Biochemist: The target is a bacterial integrase family protein: MSTLPREIPQNSHSVVTEHNLHDHGAARYFDYESAVALRNLAAAYGTDMPRYLLAPEVAVLLAKVTDLRKRLFIDALWNTGGRLNEILPLTREDFVLDDPLTGAPLSSPFVVLRTLKQRGLEEAARNRSRRRGRPTKEEQQAEREAEAEIRDNPPRAVPLTDPGFVQRLREWFATVNPPAGARLWDIRSEDTARSWISQAVAAAERDGVTFSIRPVTPKTFRDSFAMHLVQHQVPQKVIQTLMGHKDAKSTEWYTRVFALDVTRQLGVRFSMDPAEARSLLLPGGRL

The starting design is a 65-residue minibinder: SEERRKARRVIQEMVRLARKGFKGGSSEAVIQFLRIYKDHVLGSFKSPELIDIIVDEVDKAIASL

This is the structural model for those sequences.
């Protein structure tokens, strides 16, 4: 595994950056000791600061999940920052990995996330379209309101910028061959998802990785995604868009296209070799 | 005040650590972190006086970046 020493670059950003993006495949070089110290300082002084994991901590957790379905679920939380209720209902079709016209792999693959509200509105509209007979005036008004809501708050596209995650998705889809429209994880209990995560944490702790962040929950990965993007210098407006926050007013599709392009160009990687991750994490207390 | 000097010292240390722990150490990334931190301080149940001190020192640090 590549282990690059810390060094002061002497070259221009244009030359080294281009070559490093292809050869290493790892996250950008970070001082994880300082990143851990920052998290701990902010939590101790500020209280209520969201608890977030750093990439090496997530890599160690994922390495402890032997069931591919469970591991890929946690991997999806990490790579997308989606809310638990946005991830659980995902189907194979929500992951747009190939060009629909050519069949070739997309250079910018993405997943479509829907909020619980958006999913409910779409189901209600489908049920109304299946009924025979003319809709009542009340039904017509409800349809207009649902259409306006969907138009004003469309499902969001989250780029899948880590080639390792995309490759793991492809391998899993090929192995399982999930039926069209079927939920990939085939669970309905949020408690089950939380249990999968707590089991992974317990396994990592038995192997000597101490997590100062407790509890680790699905929301922890969403907060970790956001902070991971901050760490990679992703602009705040892009992060807000990918998180599905409604507090920003925007030209909707332009903002989504901009978010995909910027995140891809920054080369945000999520995957890390577990052995390298362990070497970056100090024994005891540092997490 | 003692609280203000402590807040300034802690926030200056956050800036130092963020420049080392985030890629590029850019002022923009540090500002993003400090804004997230500030939002959580504002939403905390700490005394209003302590919140005001911390927020003021965070805003000063952001302005100096």
């Amino acid at each position: 595994m590549s282990t690059l020493p810390r060094e002061i670059p002497q070259n221009s950003h244009s030359v080294v950056t281009e070559h490093n993006l292809h050869d290493h495949g790892a996250a950008r070089y970070f001082d994880y000791e300082s990143a851990v110290a920052l998290r701990n300082l902010a939590a101790a002084y500020g209280t209520d600061m969201p608890r977030y994991l750093l990439a090496p901590e997530v890599a160690v957790l994922l390495a402890k999940v032997t069931d591919l379905r469970k591991r890929l679920f946690i991997d999806a939380l990490w790579n997308t920052g989606g809310r638990l209720n946005e991830i659980l209902p995902l189907t194979r079709e929500d992951f747009v990995l190939d060009d629909p016209l050519t069949g070739a792999p997309l250079s910018s693959p993405f997943v479509v996330l829907r909020t619980l509200k958006q999913r409910g509105l779409e189901e209600a509209a489908r049920n109304r379209s299946r009924r025979r007979g003319r809709p009542t005036k009340e039904e017509q008004q409800a349809e207009r309101e649902a259409e306006a809501e969907i138009r004003d708050n469309p499902p969001r596209a989250v780029p899948l910028t880590d080639p390792g995650f995309v490759q793991r998705l492809r391998e899993w889809f090929a192995t399982v061959n999930p039926p069209a429209g079927a939920r990939l994880w085939d669970i309905r209990s949020e408690d089950t998802a939380r249990s999968w995560i707590s089991q992974a944490v317990a396994a990592a702790e038995r192997d000597g990785v101490t997590f100062s962040i407790r509890p680790v929950t699905p929301k922890t990965f969403r907060d970790s995604f956001a902070m991971h993007l901050v760490q990679h210098q992703v602009p705040q407006k892009v992060i807000q868009t990918l998180m599905g926050h409604k507090d920003a007013k925007s030209t909707e599709w332009y903002t989504r296209v901009f978010a995909l392009d910027v995140t891809r160009q920054l080369g945000v990687r999520f995957s890390m070799d577990p052995a390298e991750a362990r070497s970056l994490l100090l024994p005891g207390g540092r997490l | 005040s003692e609280e203000r000097r402590k807040a300034r010292r802690v926030i200056q240390e956050m800036v130092r650590l963020a420049r080392k722990g985030f890629k590029g150490g850019s002022s923009e990334a540090v500002i993003q972190f400090l804004r997230i931190y500030k939002d959580h301080v504002l939403g905390s149940f700490k005394s209003p006086e302590l919140i005001d001190i911390i927020v003021d020192e965070v805003d000063k640090a952001i302005a100096s970046l």

How does it sit?

Structural biologist: Its first helix lies along the target's Ser34 to Tyr45, the following loop meets target Gln231 and Gln233, and its second helix reaches target Met49, Met227 and Val230. All structures and outcomes here are computed, with no measured affinities behind them.

Biochemist: Does binding survive A7I, in the first helix, intact?

Structural biologist: No, it is predicted to weaken sharply. Binder Ala7 rests against target Tyr45, and with isoleucine no reliable pose emerges. A branched side chain probably needs too much room.

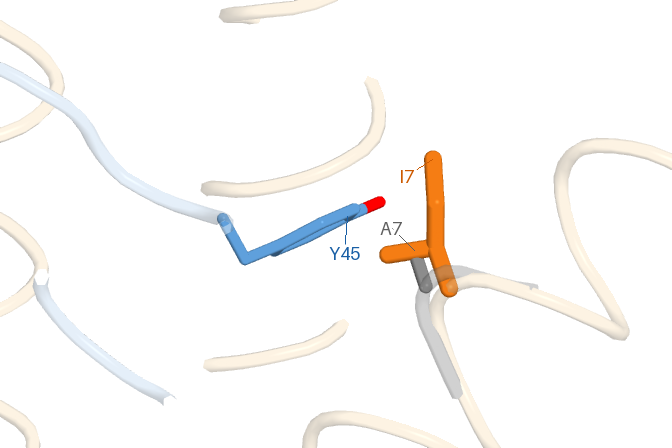
A7I beside target Tyr45, overlaid on the earlier pose, with the old side chain gray, the new one orange and target residues blue. In every panel, a dashed line is a polar contact in that particular model; the text goes by what most predictions agree on, which may be fewer bonds.

Biochemist: Which way does neighbouring K6Y move binding?

Structural biologist: Steeply downward, in the prediction. Binder Lys6 also leans on target Tyr45, and the variant's placement becomes uncertain. A rigid ring may fit less readily than a flexible chain.

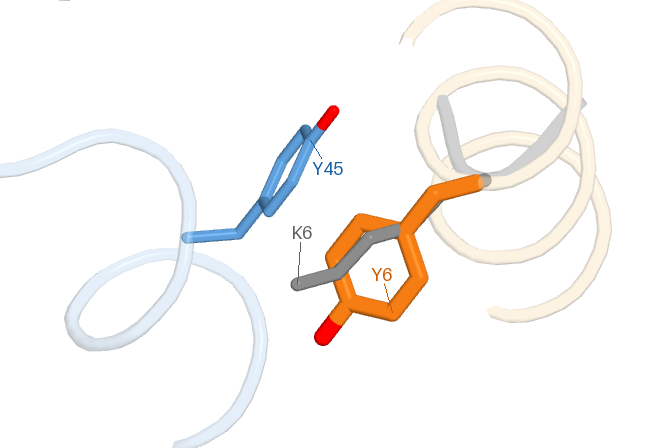
K6Y and target Tyr45, overlaid on the earlier pose.

Biochemist: Could F33L, in the second helix, boost binding?

Structural biologist: No, a large drop is expected. Binder Phe33 nestles among target Leu38, Ala42, Met49 and Met227. Leucine yields no dependable pose, perhaps because it cannot fill that greasy pocket.

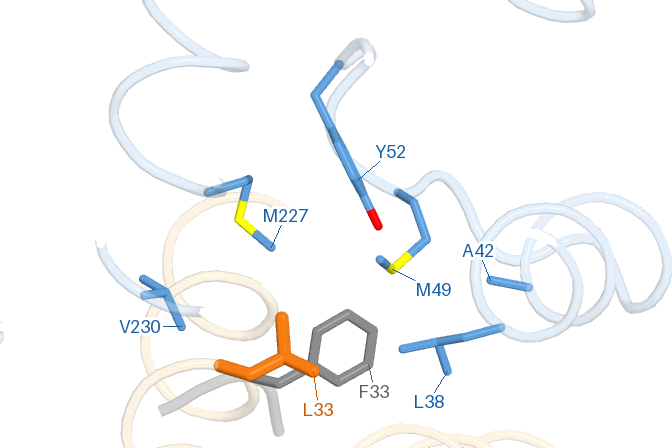
F33L with target Leu38, Ala42, Met49 and Met227.

Biochemist: Suppose I order G21A, at the end of the first helix. Better or worse?

Structural biologist: Much better, as modelled. Binder Gly21 only grazes the target, whereas alanine settles against target Ser34 and Ala35, although binder Phe22 loses target Leu38. The methyl plausibly fills a small gap and steadies the helix. This design becomes the incumbent.

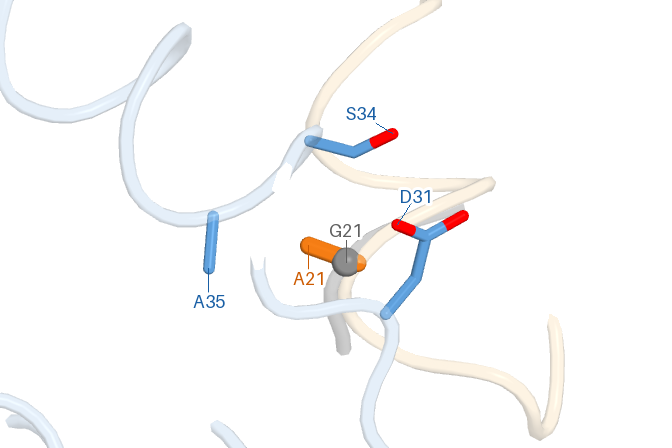
G21A with target Asp31, Ser34 and Ala35.

Biochemist: Is Y37L, in the second helix, favourable or unfavourable?

Structural biologist: Unfavourable, by prediction. Binder Tyr37 touches target Ala42 and Thr47 and hydrogen-bonds to the backbone of target Tyr45. Leucine keeps only Thr47. Contacts elsewhere shift both ways, but the missing reach and hydroxyl likely matter.

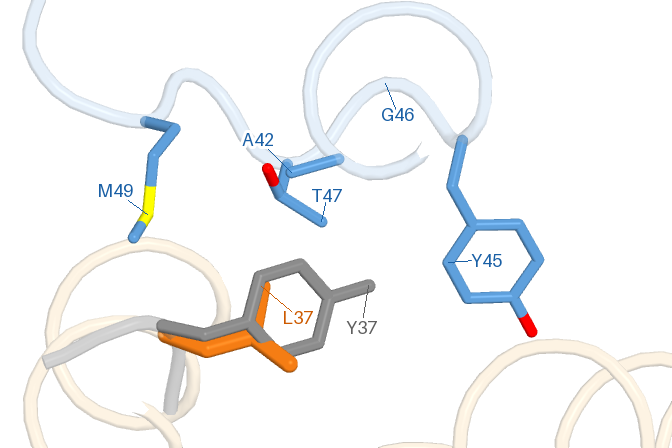
Y37L with target Ala42, Tyr45 and Thr47.

Biochemist: Does Q32L, in the same helix, reduce affinity?

Structural biologist: No, it raises predicted affinity. Leucine keeps the glutamine's contacts with target Val230 and Gln236, giving up target Pro235 and a hydrogen bond to target Val234's backbone. Elsewhere, binder Phe22 regains target Leu38, and the backbones of binder Lys23 and Val41 bond to target Gln233 and Thr47 respectively. A nonpolar side chain may suit Val230 better. The incumbent now carries G21A and Q32L.

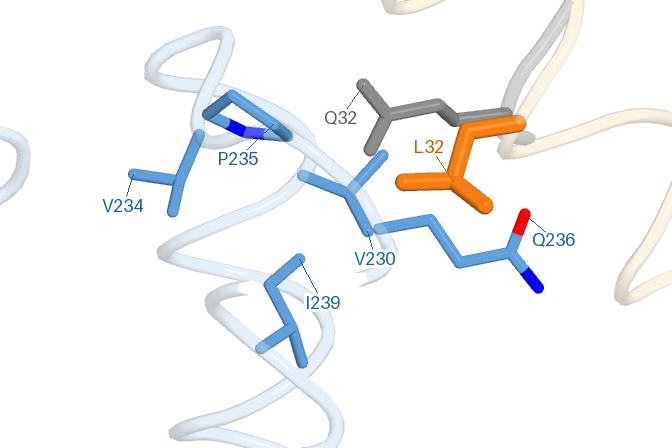
Q32L with target Val230, Val234, Pro235 and Gln236.

Biochemist: Does binding come through F33Y intact?

Structural biologist: No, the computed loss is large. Tyrosine keeps target Leu38, Met49 and Met227 but loses Ala42, and binder Val41's hydrogen bond disappears. The pocket seems to accommodate an added hydroxyl poorly.

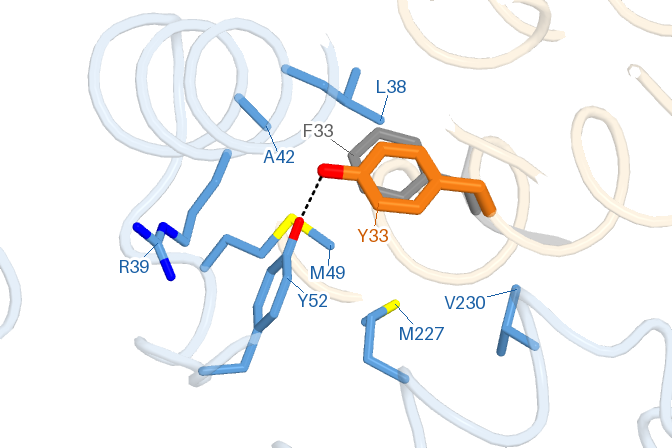
F33Y with target Leu38, Ala42, Met49 and Met227.

Biochemist: In which direction does K20H, late in the first helix, shift binding?

Structural biologist: No real shift is predicted. Binder Lys20 brushes target Asp31 and Ser34, and histidine adds only a glancing touch on target Tyr29. The position looks peripheral, and the incumbent stays.

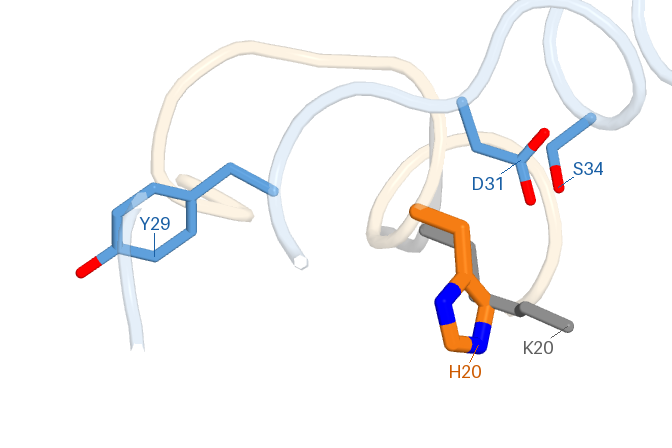
K20H with target Tyr29, Asp31 and Ser34.

Biochemist: Could K23P, in the loop, strengthen binding?

Structural biologist: No, it is expected to reduce it. Proline keeps the backbone bond to target Gln233 and touches target Ala26, but loses the backbone pairing with target Gln231, probably because it has no amide hydrogen to donate. Binder Val41's bond goes too.

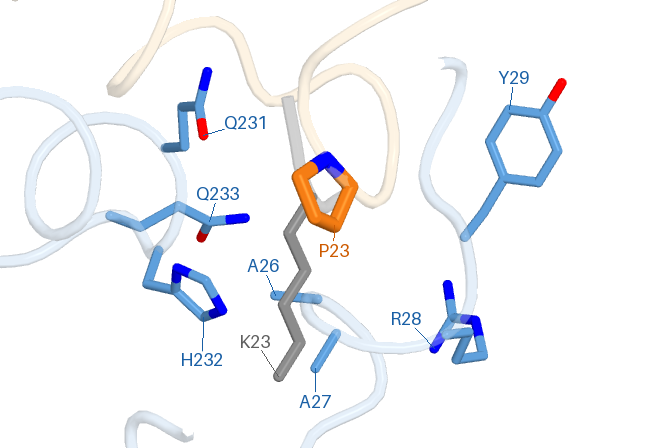
K23P with target Ala26, Gln231 and Gln233.

Biochemist: If I order L17I, in the first helix, is it better or worse than the incumbent?

Structural biologist: Far worse, in the prediction. Both side chains meet target Ser34, Ala37 and Leu38, so local contacts don't explain it. Branching near the backbone may nudge the helix: binder Ala18 gains target Leu38, while binder Phe33 loses target Ala42 and binder Val41 its bond.

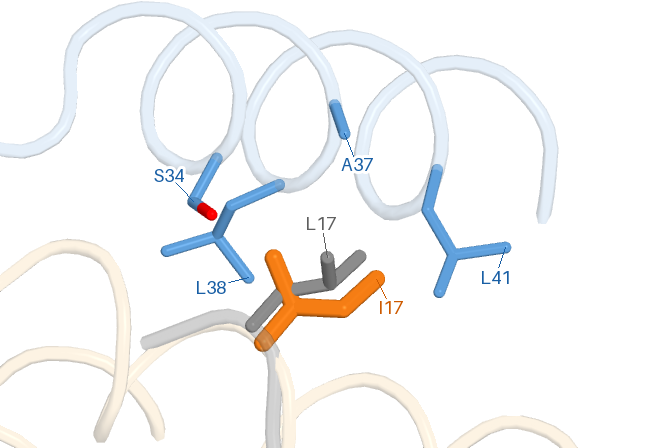
L17I with target Ser34, Ala37 and Leu38.

Biochemist: Would you call K6R favourable or unfavourable?

Structural biologist: Neither; it is modelled as neutral. Arginine leans on target Tyr45 as lysine does, and binder Lys23 picks up target His232. Unlike tyrosine, arginine stays long, flexible and positive, which may be why it is tolerated. The incumbent keeps lysine.

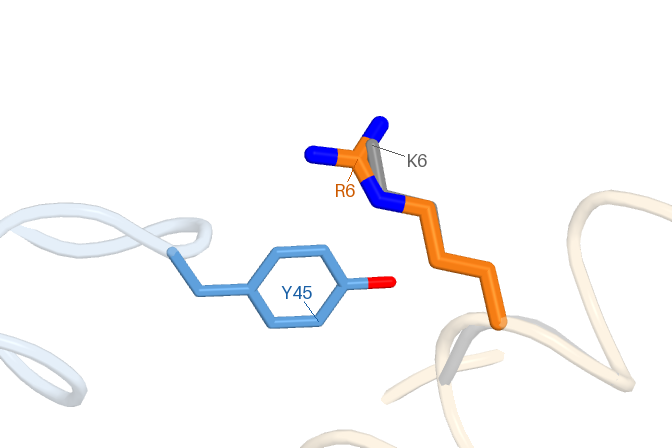
K6R and target Tyr45, with the old binder overlaid on the new pose.

Biochemist: Does F33L reduce affinity now that Ala21 and Leu32 are in the binder?

Structural biologist: Yes, predicted affinity again falls sharply. The phenyl ring's hold on its pocket gives way to an uncertain pose, so those changes apparently cannot compensate.

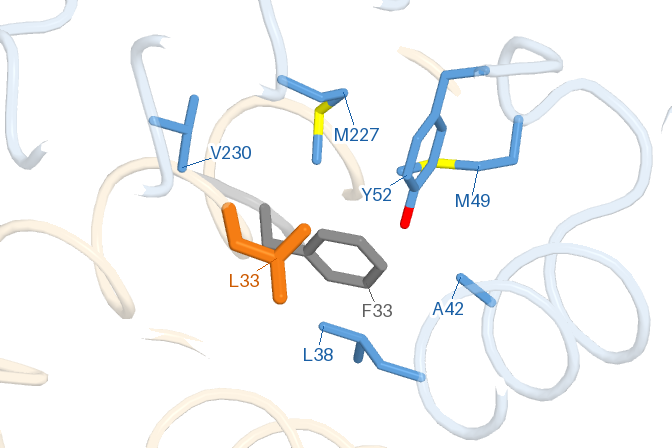
F33L with target Leu38, Ala42, Met49 and Met227.

Biochemist: Does binding survive E3S, near the amino terminus?

Structural biologist: Yes, it is predicted to stay about level. Glutamate and serine both merely skim target Tyr45, so the charge seems dispensable. Binder His40 gains target Thr47, but the incumbent stands.

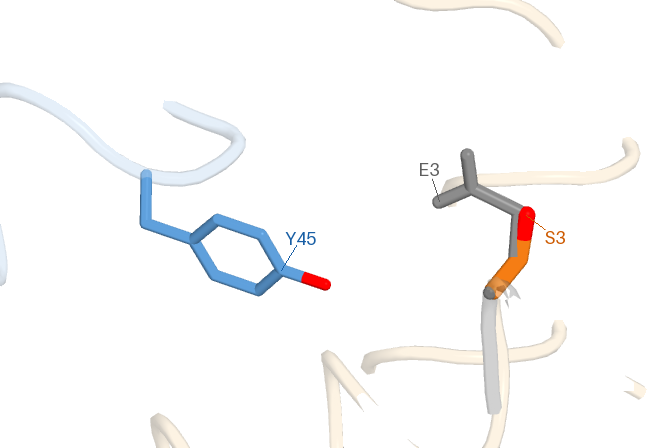
E3S with target Tyr45.

Biochemist: Which way does K23L move binding?

Structural biologist: Neither way appreciably, as computed. Leucine retains the backbone bonds to target Gln231 and Gln233 and adds contacts with target Phe30 and His232. Taken with proline, this suggests the backbone matters more here than the side chain. Binder Lys23 stays.

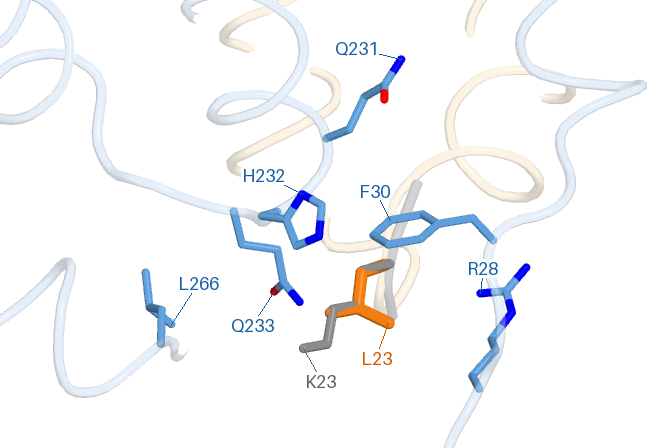
K23L with target Phe30, Gln231, His232 and Gln233.

Biochemist: Could R35T, in the second helix, boost binding?

Structural biologist: No, a decline is expected. Binder Arg35 hydrogen-bonds to target Gln236, while threonine, presumably too short, makes no lasting target contact. Binder Val41's bond is also lost.

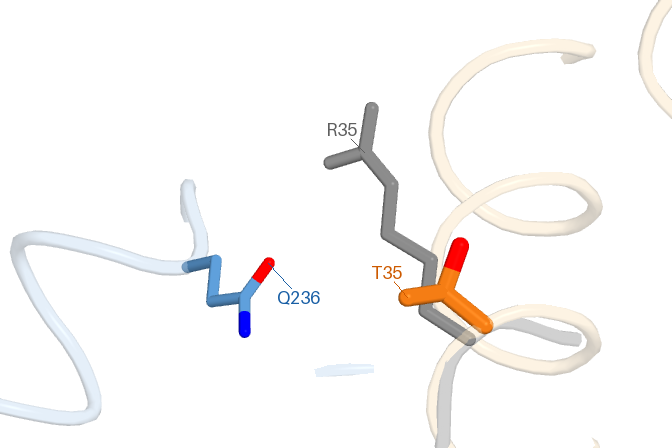
R35T with target Gln236.

Biochemist: Would an order of A21R get me better or worse binding?

Structural biologist: Much worse, by prediction. Binder Ala21 sits against target Ser34 and Ala35, and arginine leaves no trustworthy pose. A gap that welcomes a methyl probably cannot take a long, charged chain.

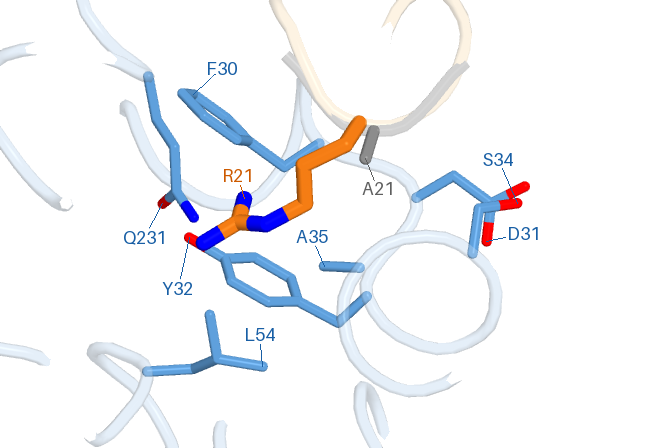
A21R, overlaid on the earlier pose, with target Asp31, Ser34 and Ala35.

Biochemist: Is V10A, in the first helix, favourable or unfavourable?

Structural biologist: Strongly unfavourable, as modelled. Binder Val10 spans target Leu41 and Tyr45, but alanine reaches only Tyr45. Binder Lys6 also loses target Tyr45, and binder Met14 loses target Ala42, suggesting that the valine helps seat the whole helix.

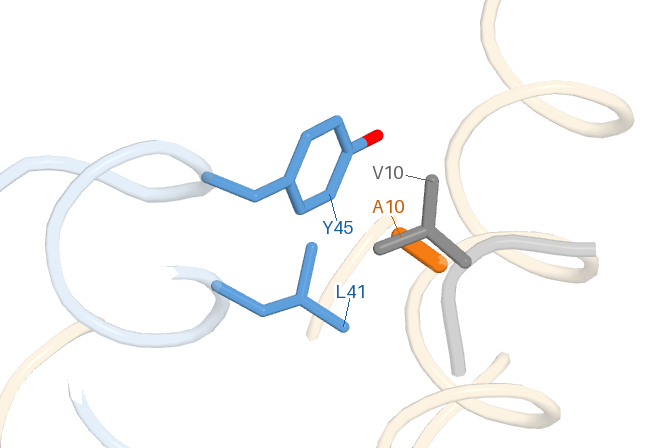
V10A with target Leu41 and Tyr45.

Biochemist: Which design comes out best overall?

Structural biologist: The one with G21A and Q32L, predicted to bind far better than the start, with a confidently modelled interface: SEERRKARRVIQEMVRLARKAFKGGSSEAVILFLRIYKDHVLGSFKSPELIDIIVDEVDKAIASL

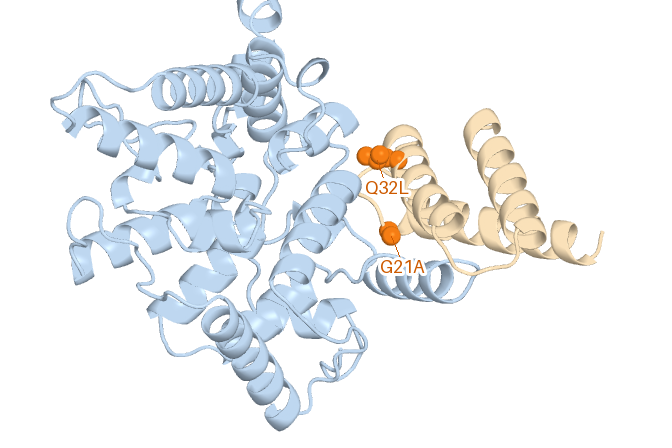
The final complex, with the target pale blue, the binder pale orange and side chains that differ from the start as orange spheres.

Biochemist: What does this target want from a binder?

Structural biologist: The predictions favour closely fitted nonpolar side chains. Along the target's Ser34 to Tyr45, that means binder alanines at 7 and 21, valine at 10 and leucine at 17. Binder position 33 wants phenylalanine for the pocket of target Leu38, Ala42, Met49 and Met227, and position 32 prefers leucine beside target Val230.

Around that core, they favour hydrogen bonds from binder Tyr37 to target Tyr45's backbone, from binder Arg35 to target Gln236, and from the backbone at binder position 23 to target Gln231 and Gln233. Binder positions 3 and 20 appear tolerant, and 6 accepts lysine or arginine. The changes to avoid are bulk at 7 or 21, tyrosine at 6, isoleucine at 17, proline at 23, shorter side chains at 10, 35 or 37, and leucine or tyrosine at 33.